User: The target is adenosine deaminase from Gammaproteobacteria.

Target sequence: MNPLIKALPKVELHIHIEGTLEPDLMFSLAKRNKISLPYKNRDELKAAYQFTNLQSFLNLYYAGTNVLQTEEDFYDLTWSYIEKIHPQNVRHTELFFDPQTHTSRDIPIGVVIQGIHQALIQAQKQYHISSS

Starting antibody Fv, with heavy (H:) and light (L:) chains each numbered sequentially: VH: QVQLQQSDAELVKPGASVKISCKASGYDIDISDIHWVKQKPEQGLEWIGYIYFGNDKTKYNEKFKGKATLTADKSSSTAYMQLNSLTSEDSAVYFCKMSRHRYWGQGTTLTVSS VL: DIVMTQSQKFMSTSLGNRVSVTCKASQNILMFVAWFQQKPGQSPKTLIYSAKRRASGVPDRFTGSGSGTDFTLTINNVQSEDLAEYFCQQYAETPRTFGGGTKLEIK

The predicted pose of the binder on its target:
Amino acid sequence: MNPLIKALPKVELHIHIEGTLEPDLMFSLAKRNKISLPYKNRDELKAAYQFTNLQSFLNLYYAGTNVLQTEEDFYDLTWSYIEKIHPQNVRHTELFFDPQTHTSRDIPIGVVIQGIHQALIQAQKQYHISSS
Amino acid sequence: QVQLQQSDAELVKPGASVKISCKASGYDIDISDIHWVKQKPEQGLEWIGYIYFGNDKTKYNEKFKGKATLTADKSSSTAYMQLNSLTSEDSAVYFCKMSRHRYWGQGTTLTVSS
Amino acid sequence: DIVMTQSQKFMSTSLGNRVSVTCKASQNILMFVAWFQQKPGQSPKTLIYSAKRRASGVPDRFTGSGSGTDFTLTINNVQSEDLAEYFCQQYAETPRTFGGGTKLEIK
């Protein structure tokens, strides 16, 4: 990567926070919450991240949202995303989430909002990353 | 400010059961999970499990399944841990806590003695 | 279960010094480490979570560092009230597990 481009202040727009879930975090959350994934191991999950069509993307998306259970999980998801974009010099991000995906799994909307919001507060305090 | 207030110390006989409470104030318990931790005098800390008030889901350390039962009462903002079939190995201080919150409950000392 | 190892059980230091407490996980736990302080006769208090994040109200002389398997709690400018035992904990997997603790004494 060009060092100058990496140093430039950036914004990220239209980020679905659920879609930022990476393989290592997904696997860890599955183990933390004792949820079975439709992938045998970490390598199979990482290979699935090489999806080439909408259906394979949606399969991963819903497998990932299934591991998100508690306010702590949504905080950890959001903070993991913040830790990823901070070294890229992202200064502002536009985040949203899919409420129905979580409420249909008996997760109150307030849990989701609180987890995301607390991580965004910390991002502003510590890294000066603003969000919407 | 969030505060967690636990029930008083207990002295009980082997084979009995006890129910320890943890009352939360200063926050909406519906969006939180309450964790329980055991500390024996000479030993470190052991995580027992948590209860999530949003849907009453629990997770347990396998070591404590059958020993501990976690419940919650949303109307009183109180979490409970029941310990069954008590032995001297259950004598410890038990704490409740919330993730990322600085202050834990003050602890409840359980003494199991003949 | 993930084993959290704090190899130093005891540490002694003087006021104003810098001290580092270490913690090693038996497998990669990403950033999911918390640190707790327990003063004699008191309940624990959360100092650090997510490896580096101070809980609200924790003095900034407490800093956390590390990722993966090796983690450090650093106390700068040690104060007399820092006399305590310090524990690490992983929360990457169930069951959540603690290190054995490090007791800090202040001369």
């Amino acid at each position: 990567m060009n060092p100058l481009i990496k140093a430039l202040p950036k914004v990220e727009l239209h980020i679905h926070i659920e879609g930022t879930l990476e393989p290592d975090l997904m696997f860890s959350l599955a183990k933390r919450n004792k949820i079975s994934l439709p992938y045998k191991n970490r390598d199979e999950l990482k290979a699935a991240y090489q999806f080439t069509n909408l259906q394979s993307f949606l399969n991963l998306y819903y497998a990932g949202t299934n591991v998100l259970q508690t306010e702590e999980d949504f905080y950890d998801l959001t903070w993991s995303y913040i830790e990823k974009i901070h070294p890229q010099n992202v200064r502002h991000t536009e985040l949203f989430f899919d409420p129905q995906t979580h409420t249909s799994r008996d997760i109150p909307i307030g849990v989701v909002i609180q987890g995301i919001h607390q991580a965004l507060i910390q991002a502003q305090k510590q890294y000066h990353i603003s969000s919407s | 400010q969030v505060q967690l207030q636990q029930s008083d110390a207990e002295l009980v006989k082997p084979g009995a059961s006890v129910k320890i409470s943890c009352k939360a104030s200063g926050y909406d318990i519906d969006i939180s999970d309450i964790h329980w931790v055991k500390q024996k005098p000479e030993q470190g800390l052991e995580w027992i499990g948590y209860i999530y008030f949003g849907n009453d889901k629990t997770k347990y350390n396998e070591k404590f399944k059958g020993k501990a039962t976690l419940t919650a009462d949303k109307s009183s903002s109180t979490a409970y841990m029941q310990l069954n079939s008590l032995t001297s190995e259950d004598s410890a201080v038990y704490f409740c806590k919330m993730s990322r919150h600085r202050y834990w409950g003050q602890g409840t000392t359980l003494t199991v003695s003949s | 279960d993930i084993v959290m190892t704090q190899s130093q059980k005891f540490m002694s230091t003087s006021l104003g010094n810098r001290v580092s407490v270490t913690c090693k996980a038996s497998q990669n736990i990403l950033m999911f480490v918390a640190w707790f302080q327990q003063k004699p006769g008191q309940s624990p208090k959360t100092l650090i979570y997510s490896a580096k994040r101070r809980a609200s109200g924790v003095p900034d002389r407490f800093t956390g560092s590390g990722s993966g398997t090796d983690f450090t709690l650093t106390i700068n400018n040690v104060q007399s009230e820092d006399l305590a035992e310090y524990f690490c904990q992983q929360y990457a997997e169930t069951p959540r597990t603690f290190g054995g603790g490090t007791k800090l004494e202040i001369k």

Model: All structures and binding changes here are computed, and none has been checked by measurement.

User: Does H:p.Gly54Asp gain or lose affinity relative to the starting baseline?

Model: It is predicted to lose a great deal. H:Gly54, in CDR-H2, only grazes target Pro108, and the mutant has no reliable pose. A carboxylate may be unwelcome beside this proline and the nearby target Asp106.

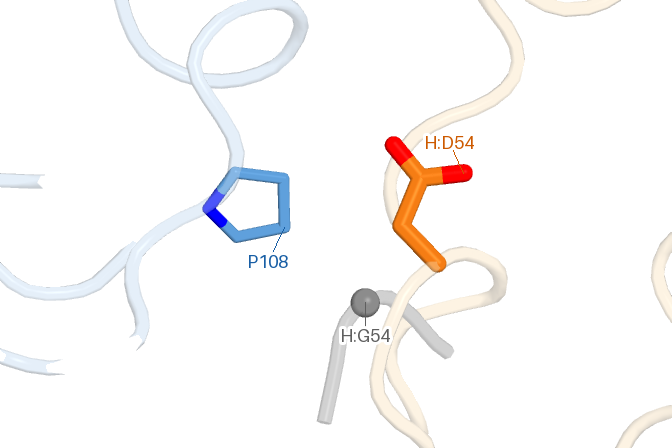
H:p.Gly54Asp beside target Pro108, with the old residue gray, the new one orange and the target blue. The close-ups each come from a single predicted structure, whose polar contacts are dashed; the description keeps to bonds found in a majority of the models.

User: Summarise the binding consequence of L:p.Leu30Gly.

Model: Sharply reduced binding is predicted. L:Leu30, in CDR-L1, rests against Asp24 on a target helix. Glycine removes that side chain and loosens the loop, which may be why no dependable pose emerges.

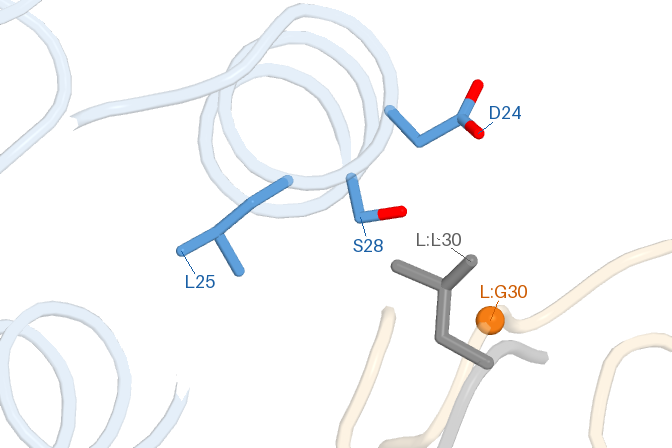
L:p.Leu30Gly with target Asp24, Leu25 and Ser28.

User: Briefly, how does H:p.Ser99Leu change binding?

Model: It severely erodes predicted binding. H:Ser99, in CDR-H3, touches and hydrogen-bonds to target Glu72. The mutant cannot be placed with confidence, plausibly because leucine puts nonpolar bulk against a charged group.

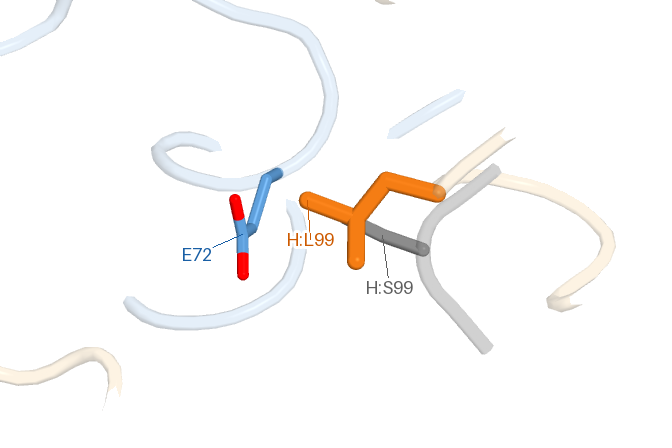
H:p.Ser99Leu with target Glu72.

User: Which direction does binding move with L:p.Leu30Phe?

Model: Steeply downward, as modelled. Leucine's contact with target Asp24 gives way to an uncertain pose. Phenylalanine is also hydrophobic, so its larger, rigid shape is the likelier problem.

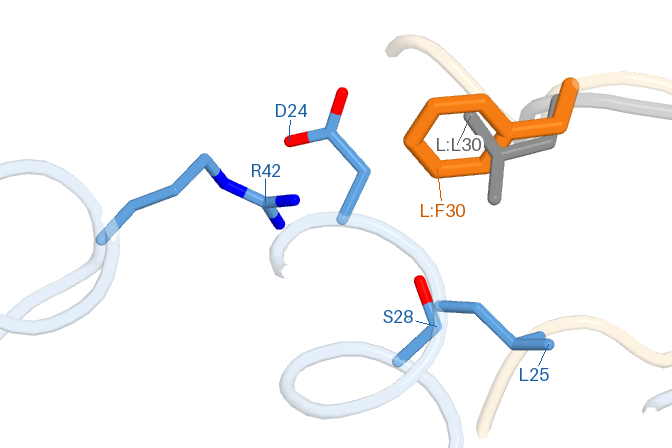
L:p.Leu30Phe overlaid on the baseline's pose, with target Asp24, Leu25, Ser28 and Arg42.

User: What does H:p.Asp33Glu + L:p.Met31Leu do to affinity?

Model: It lowers predicted affinity greatly. H:Asp33, in CDR-H1, lies near the like-charged target Glu72, while L:Met31 lies against target Trp79 and Ser80. Glutamate could bring the charges closer, and branched leucine could fit poorly, but the pose is unreliable and neither can be singled out.

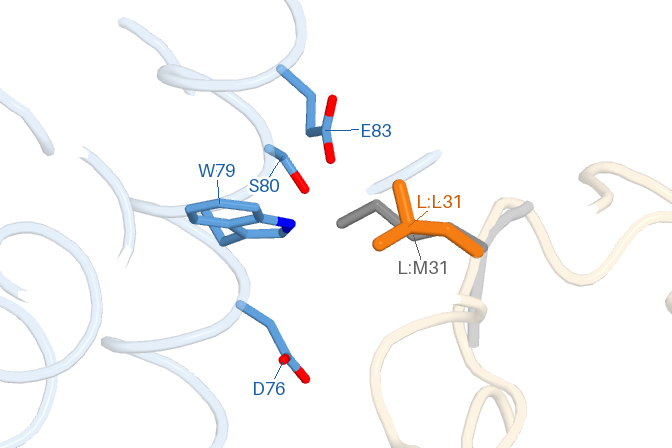
L:p.Met31Leu with target Asp76, Trp79, Ser80 and Glu83.

User: Is H:p.Ile31Tyr + L:p.Tyr49Ile bad news for binding?

Model: No, the prediction is about neutral, so the baseline stays. H:Tyr31 keeps isoleucine's contacts with target Gly110 and Val111 but misses Gln114. Framework L:Tyr49 packs and hydrogen-bonds with target Tyr75, which isoleucine hardly reaches. L:Arg53 picks up a hydrogen bond to that tyrosine, perhaps compensating.

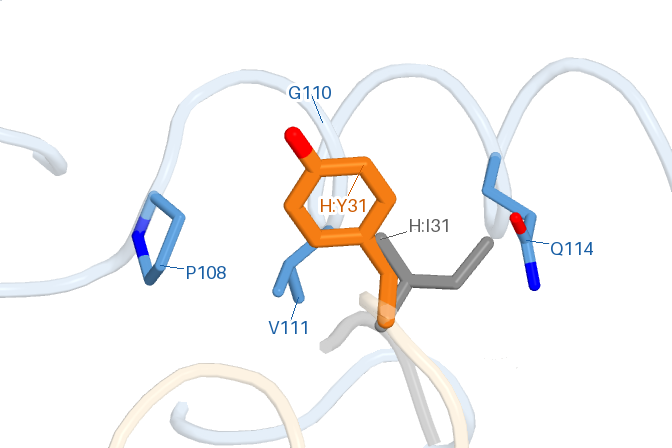
H:p.Ile31Tyr with target Pro108, Gly110, Val111 and Gln114.

User: Does H:p.Asp33His gain or lose affinity?

Model: It loses heavily in the prediction, with no trustworthy pose. Removing the negative charge near target Glu72 looks helpful on paper, so the contacts do not explain this.

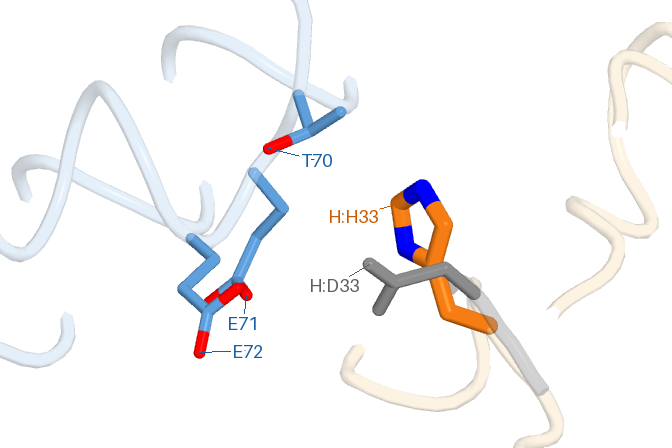
H:p.Asp33His with target Thr70, Glu71 and Glu72.

User: Sum up the effect of H:p.Gly54Tyr on binding.

Model: Enhanced binding is predicted, and this mutant becomes the baseline. Where glycine scarcely met the target, tyrosine covers Pro108 and Val111 and hydrogen-bonds to the Gln69 backbone. Covering that nonpolar patch may outweigh the losses nearby, including the bond from H:Asn55 to the target Asp106 backbone.

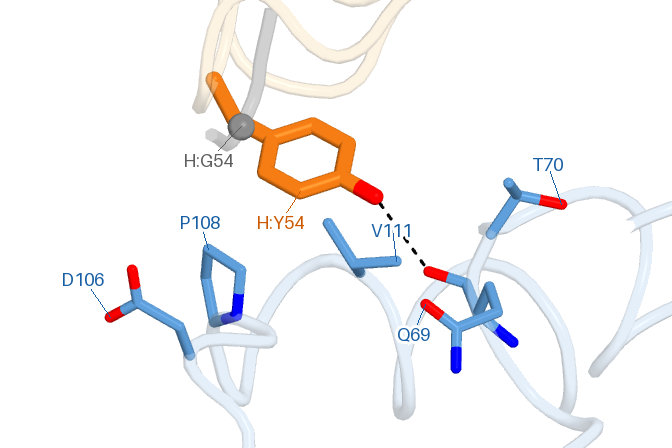
H:p.Gly54Tyr with target Gln69, Thr70, Asp106, Pro108 and Val111.

User: How does H:p.Tyr27Ala + L:p.Leu30Thr change binding?

Model: It badly erodes modelled binding. H:Tyr27 only brushes target Gln114, whereas L:Leu30 now sits against both Asp24 and Leu25. Neither new residue holds a steady contact, and the L:Ala92 backbone loses its hydrogen bond to target Ser28. The smaller, more polar threonine is the likelier cause, though it is not isolated.

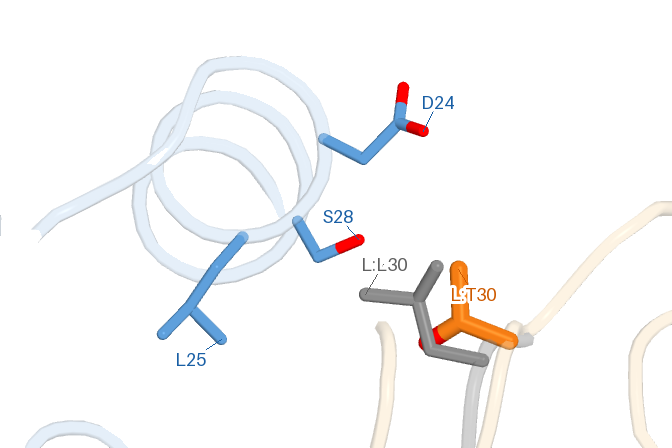
L:p.Leu30Thr with target Asp24, Leu25 and Ser28.

User: Which way does binding move with H:p.Tyr54Ala + L:p.Leu30Ile?

Model: It stays roughly flat in the prediction, and neither replacement is kept. L:Ile30 preserves leucine's contacts with target Asp24 and Leu25. H:Ala54 retains only target Pro108, but H:Tyr52 takes over Val111, which may offset the missing ring.

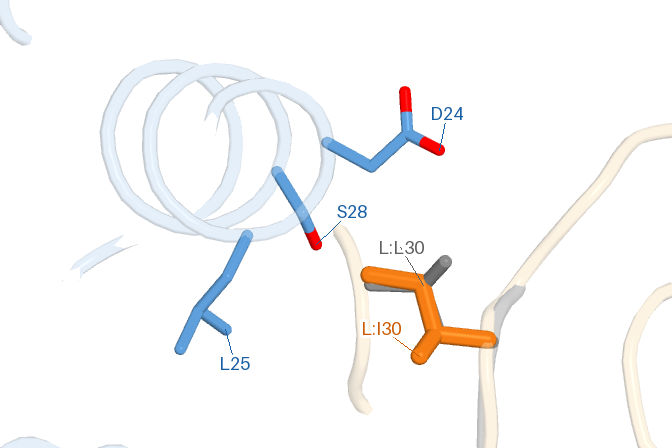
L:p.Leu30Ile with target Asp24, Leu25 and Ser28.

User: What does H:p.Ile31Tyr + L:p.Phe32Leu do to affinity?

Model: It raises predicted affinity, and both replacements join the baseline. H:Tyr31 spans target Gly110, Val111 and Gln114, where this baseline's isoleucine reaches only the last two. L:Leu32 keeps target Asp76 but gives up Leu25. Elsewhere, L:Arg53 gains a hydrogen bond to target Gln122, and L:Met31 slips off Trp79. The broad ring may suit the helix surface at Gly110, but the credit belongs to the pair.

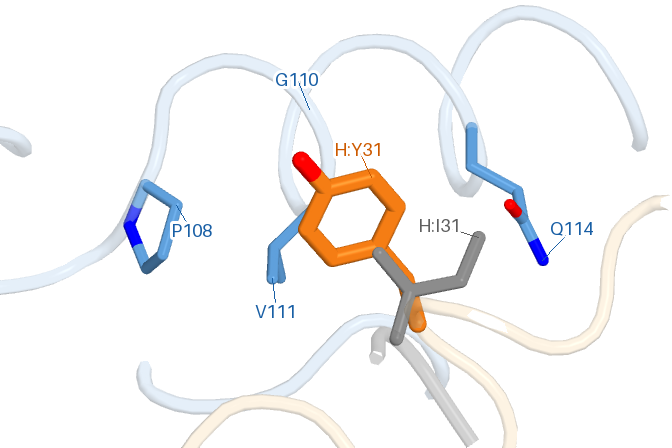
H:p.Ile31Tyr with target Pro108, Gly110, Val111 and Gln114.

User: Honestly, is H:p.Tyr54Ser bad news for binding?

Model: No, it is computed to be about neutral, and tyrosine stays. Serine gives up the packing on target Pro108 and Val111, just skimming the latter, while H:Lys57 gains contact with target Gln69. As with alanine, this suggests the ring is dispensable, so packing alone may not explain its advantage over glycine.

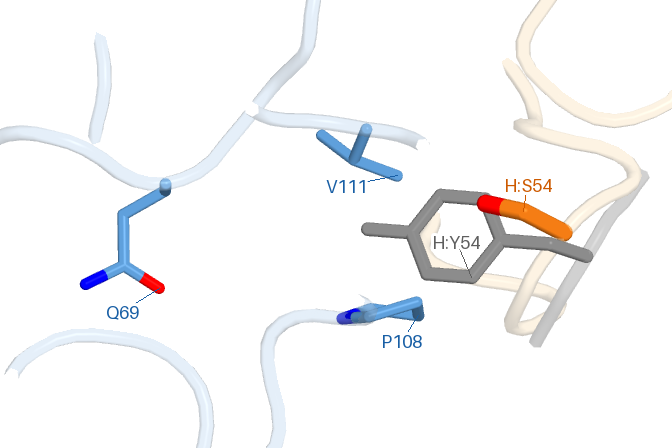
H:p.Tyr54Ser with target Gln69, Pro108 and Val111.

User: Does H:p.Tyr52His + L:p.Leu30Tyr gain or lose affinity?

Model: It is expected to lose affinity. H:Tyr52 lies against target Thr70 and Glu71 and hydrogen-bonds to the Glu72 backbone, while histidine keeps only Thr70. L:Tyr30 retains target Asp24 and Leu25 and adds a hydrogen bond to Ser80. The lost heavy-chain contacts may outweigh that, or a ring may again sit poorly at L:30.

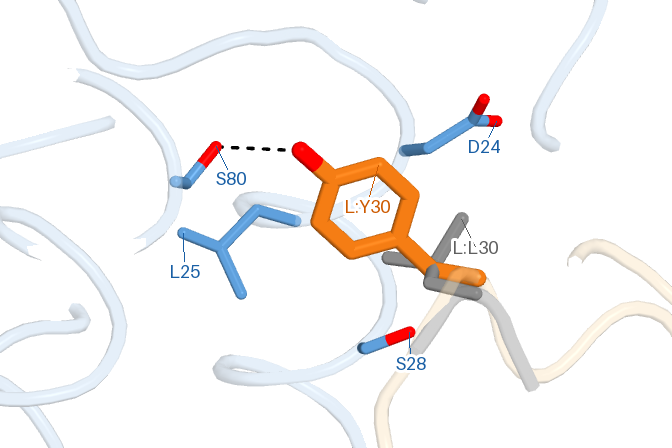
L:p.Leu30Tyr with target Asp24, Leu25, Ser28 and Ser80.

User: Summarise what L:p.Leu30Ile + L:p.Met31Phe means for binding.

Model: Binding is predicted to improve, and the pair enters the baseline. L:Ile30 holds target Asp24 and Leu25 as leucine does. L:Phe31 extends methionine's contact with target Ser80 to Asp76 and Trp79, and L:Asn28 gains hydrogen bonds to target Asp24 and Arg42. An aromatic ring against the tryptophan is an appealing explanation, though the two replacements are not separated.

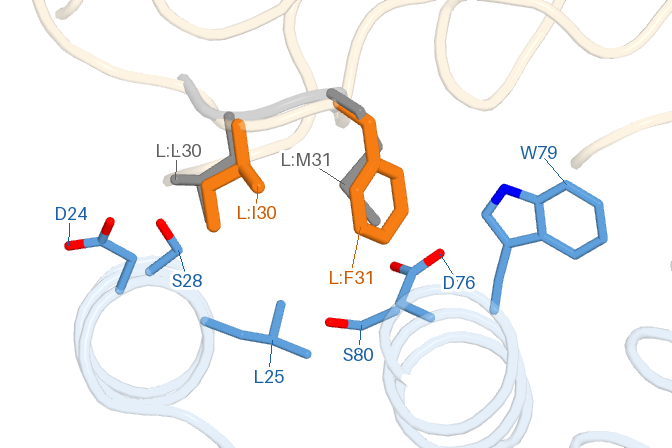
L:p.Leu30Ile + L:p.Met31Phe with target Asp24, Leu25, Ser28, Asp76, Trp79 and Ser80.

User: How does H:p.Asp33Leu + H:p.Arg100Tyr change binding?

Model: It erodes predicted binding. H:Leu33 swaps the like-charge pairing for packing on target Thr70 and Glu72. H:Tyr100, in CDR-H3, keeps target Tyr75, touches Glu72 and hydrogen-bonds to Asp76, but arginine's salt bridge to Glu71 is gone. H:Tyr52 also loses target Glu71 and Glu72. The new contacts apparently fail to cover those losses.

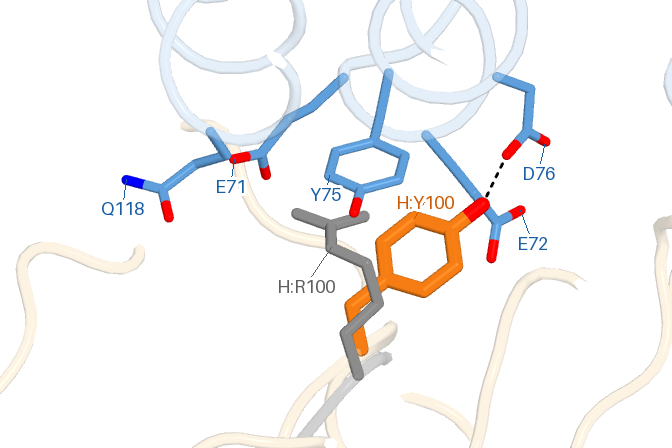
H:p.Arg100Tyr with target Glu71, Glu72, Tyr75, Asp76 and Gln118.

User: Which direction does binding take with H:p.Arg100Tyr + L:p.Glu93Asp?

Model: Downward, by prediction. L:Asp93, in CDR-L3, keeps glutamate's contact with target Lys31 and adds a salt bridge. H:Tyr100 lies against target Glu71, Glu72, Tyr75 and Gln118, but offers Glu71 only a neutral hydrogen bond, and H:Tyr52 loses the same contacts again. Both mutants lacking the arginine fall behind, suggesting that this acidic patch prefers a positive charge.

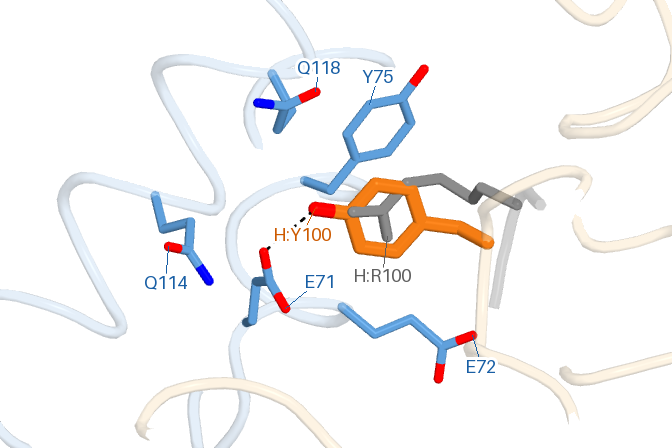
H:p.Arg100Tyr with target Glu71, Glu72, Tyr75, Gln114 and Gln118.

User: What does H:p.Tyr27Ala + L:p.Phe31Arg do to affinity?

Model: Nothing meaningful; predicted affinity holds steady and the baseline stands. Neither residue at H:27 has a lasting target contact. L:Arg31 leaves target Asp76, Trp79 and Ser80 for Glu83, so the ring appears replaceable. Alanine's tolerance here also points toward threonine as the cause of the earlier drop.

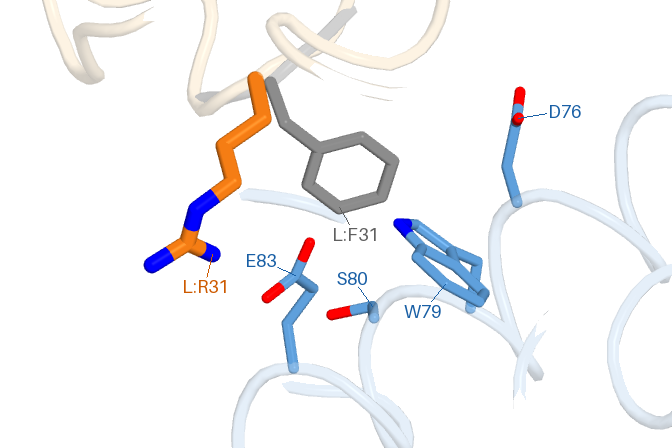
L:p.Phe31Arg with target Asp76, Trp79, Ser80 and Glu83.

User: Which design is best overall, and what does this target want?

Model: The best carries H:p.Ile31Tyr + H:p.Gly54Tyr + L:p.Leu30Ile + L:p.Met31Phe + L:p.Phe32Leu. It is predicted to bind far better than the start, with a confidently modelled interface.

Its sequence: VH: QVQLQQSDAELVKPGASVKISCKASGYDIDYSDIHWVKQKPEQGLEWIGYIYFYNDKTKYNEKFKGKATLTADKSSSTAYMQLNSLTSEDSAVYFCKMSRHRYWGQGTTLTVSS VL: DIVMTQSQKFMSTSLGNRVSVTCKASQNIIFLVAWFQQKPGQSPKTLIYSAKRRASGVPDRFTGSGSGTDFTLTINNVQSEDLAEYFCQQYAETPRTFGGGTKLEIK

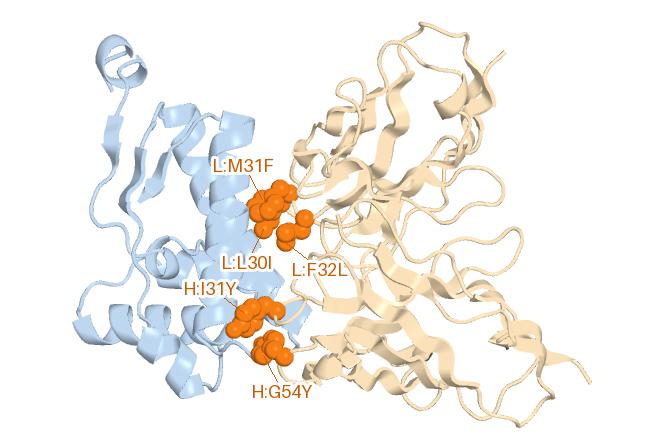
The whole final complex, with the target pale blue, the binder pale orange and the changed side chains as orange spheres.

On the light chain, the predictions favor leucine or isoleucine at L:30 against target Asp24 and Leu25. Beside it, they favor L:Phe31 on the Trp79 helix and L:Leu32 against Asp76, each supported only as part of a pair. Arginine also appears tolerated at L:31.

On the heavy chain, they favor H:Tyr31 over target Gly110, Val111 and Gln114, and an uncharged side chain at H:54 near Pro108, with alanine and serine about matching tyrosine. Around target Glu71 and Glu72, they favor keeping the positive H:Arg100, the aromatic H:Tyr52, the small polar H:Ser99 and, despite its charge, H:Asp33.

They disfavor aspartate at H:54, leucine at H:99, histidine at H:33, and glycine, phenylalanine and probably threonine at L:30. Trading the H:Arg100 salt bridge for more packing also looks unpromising.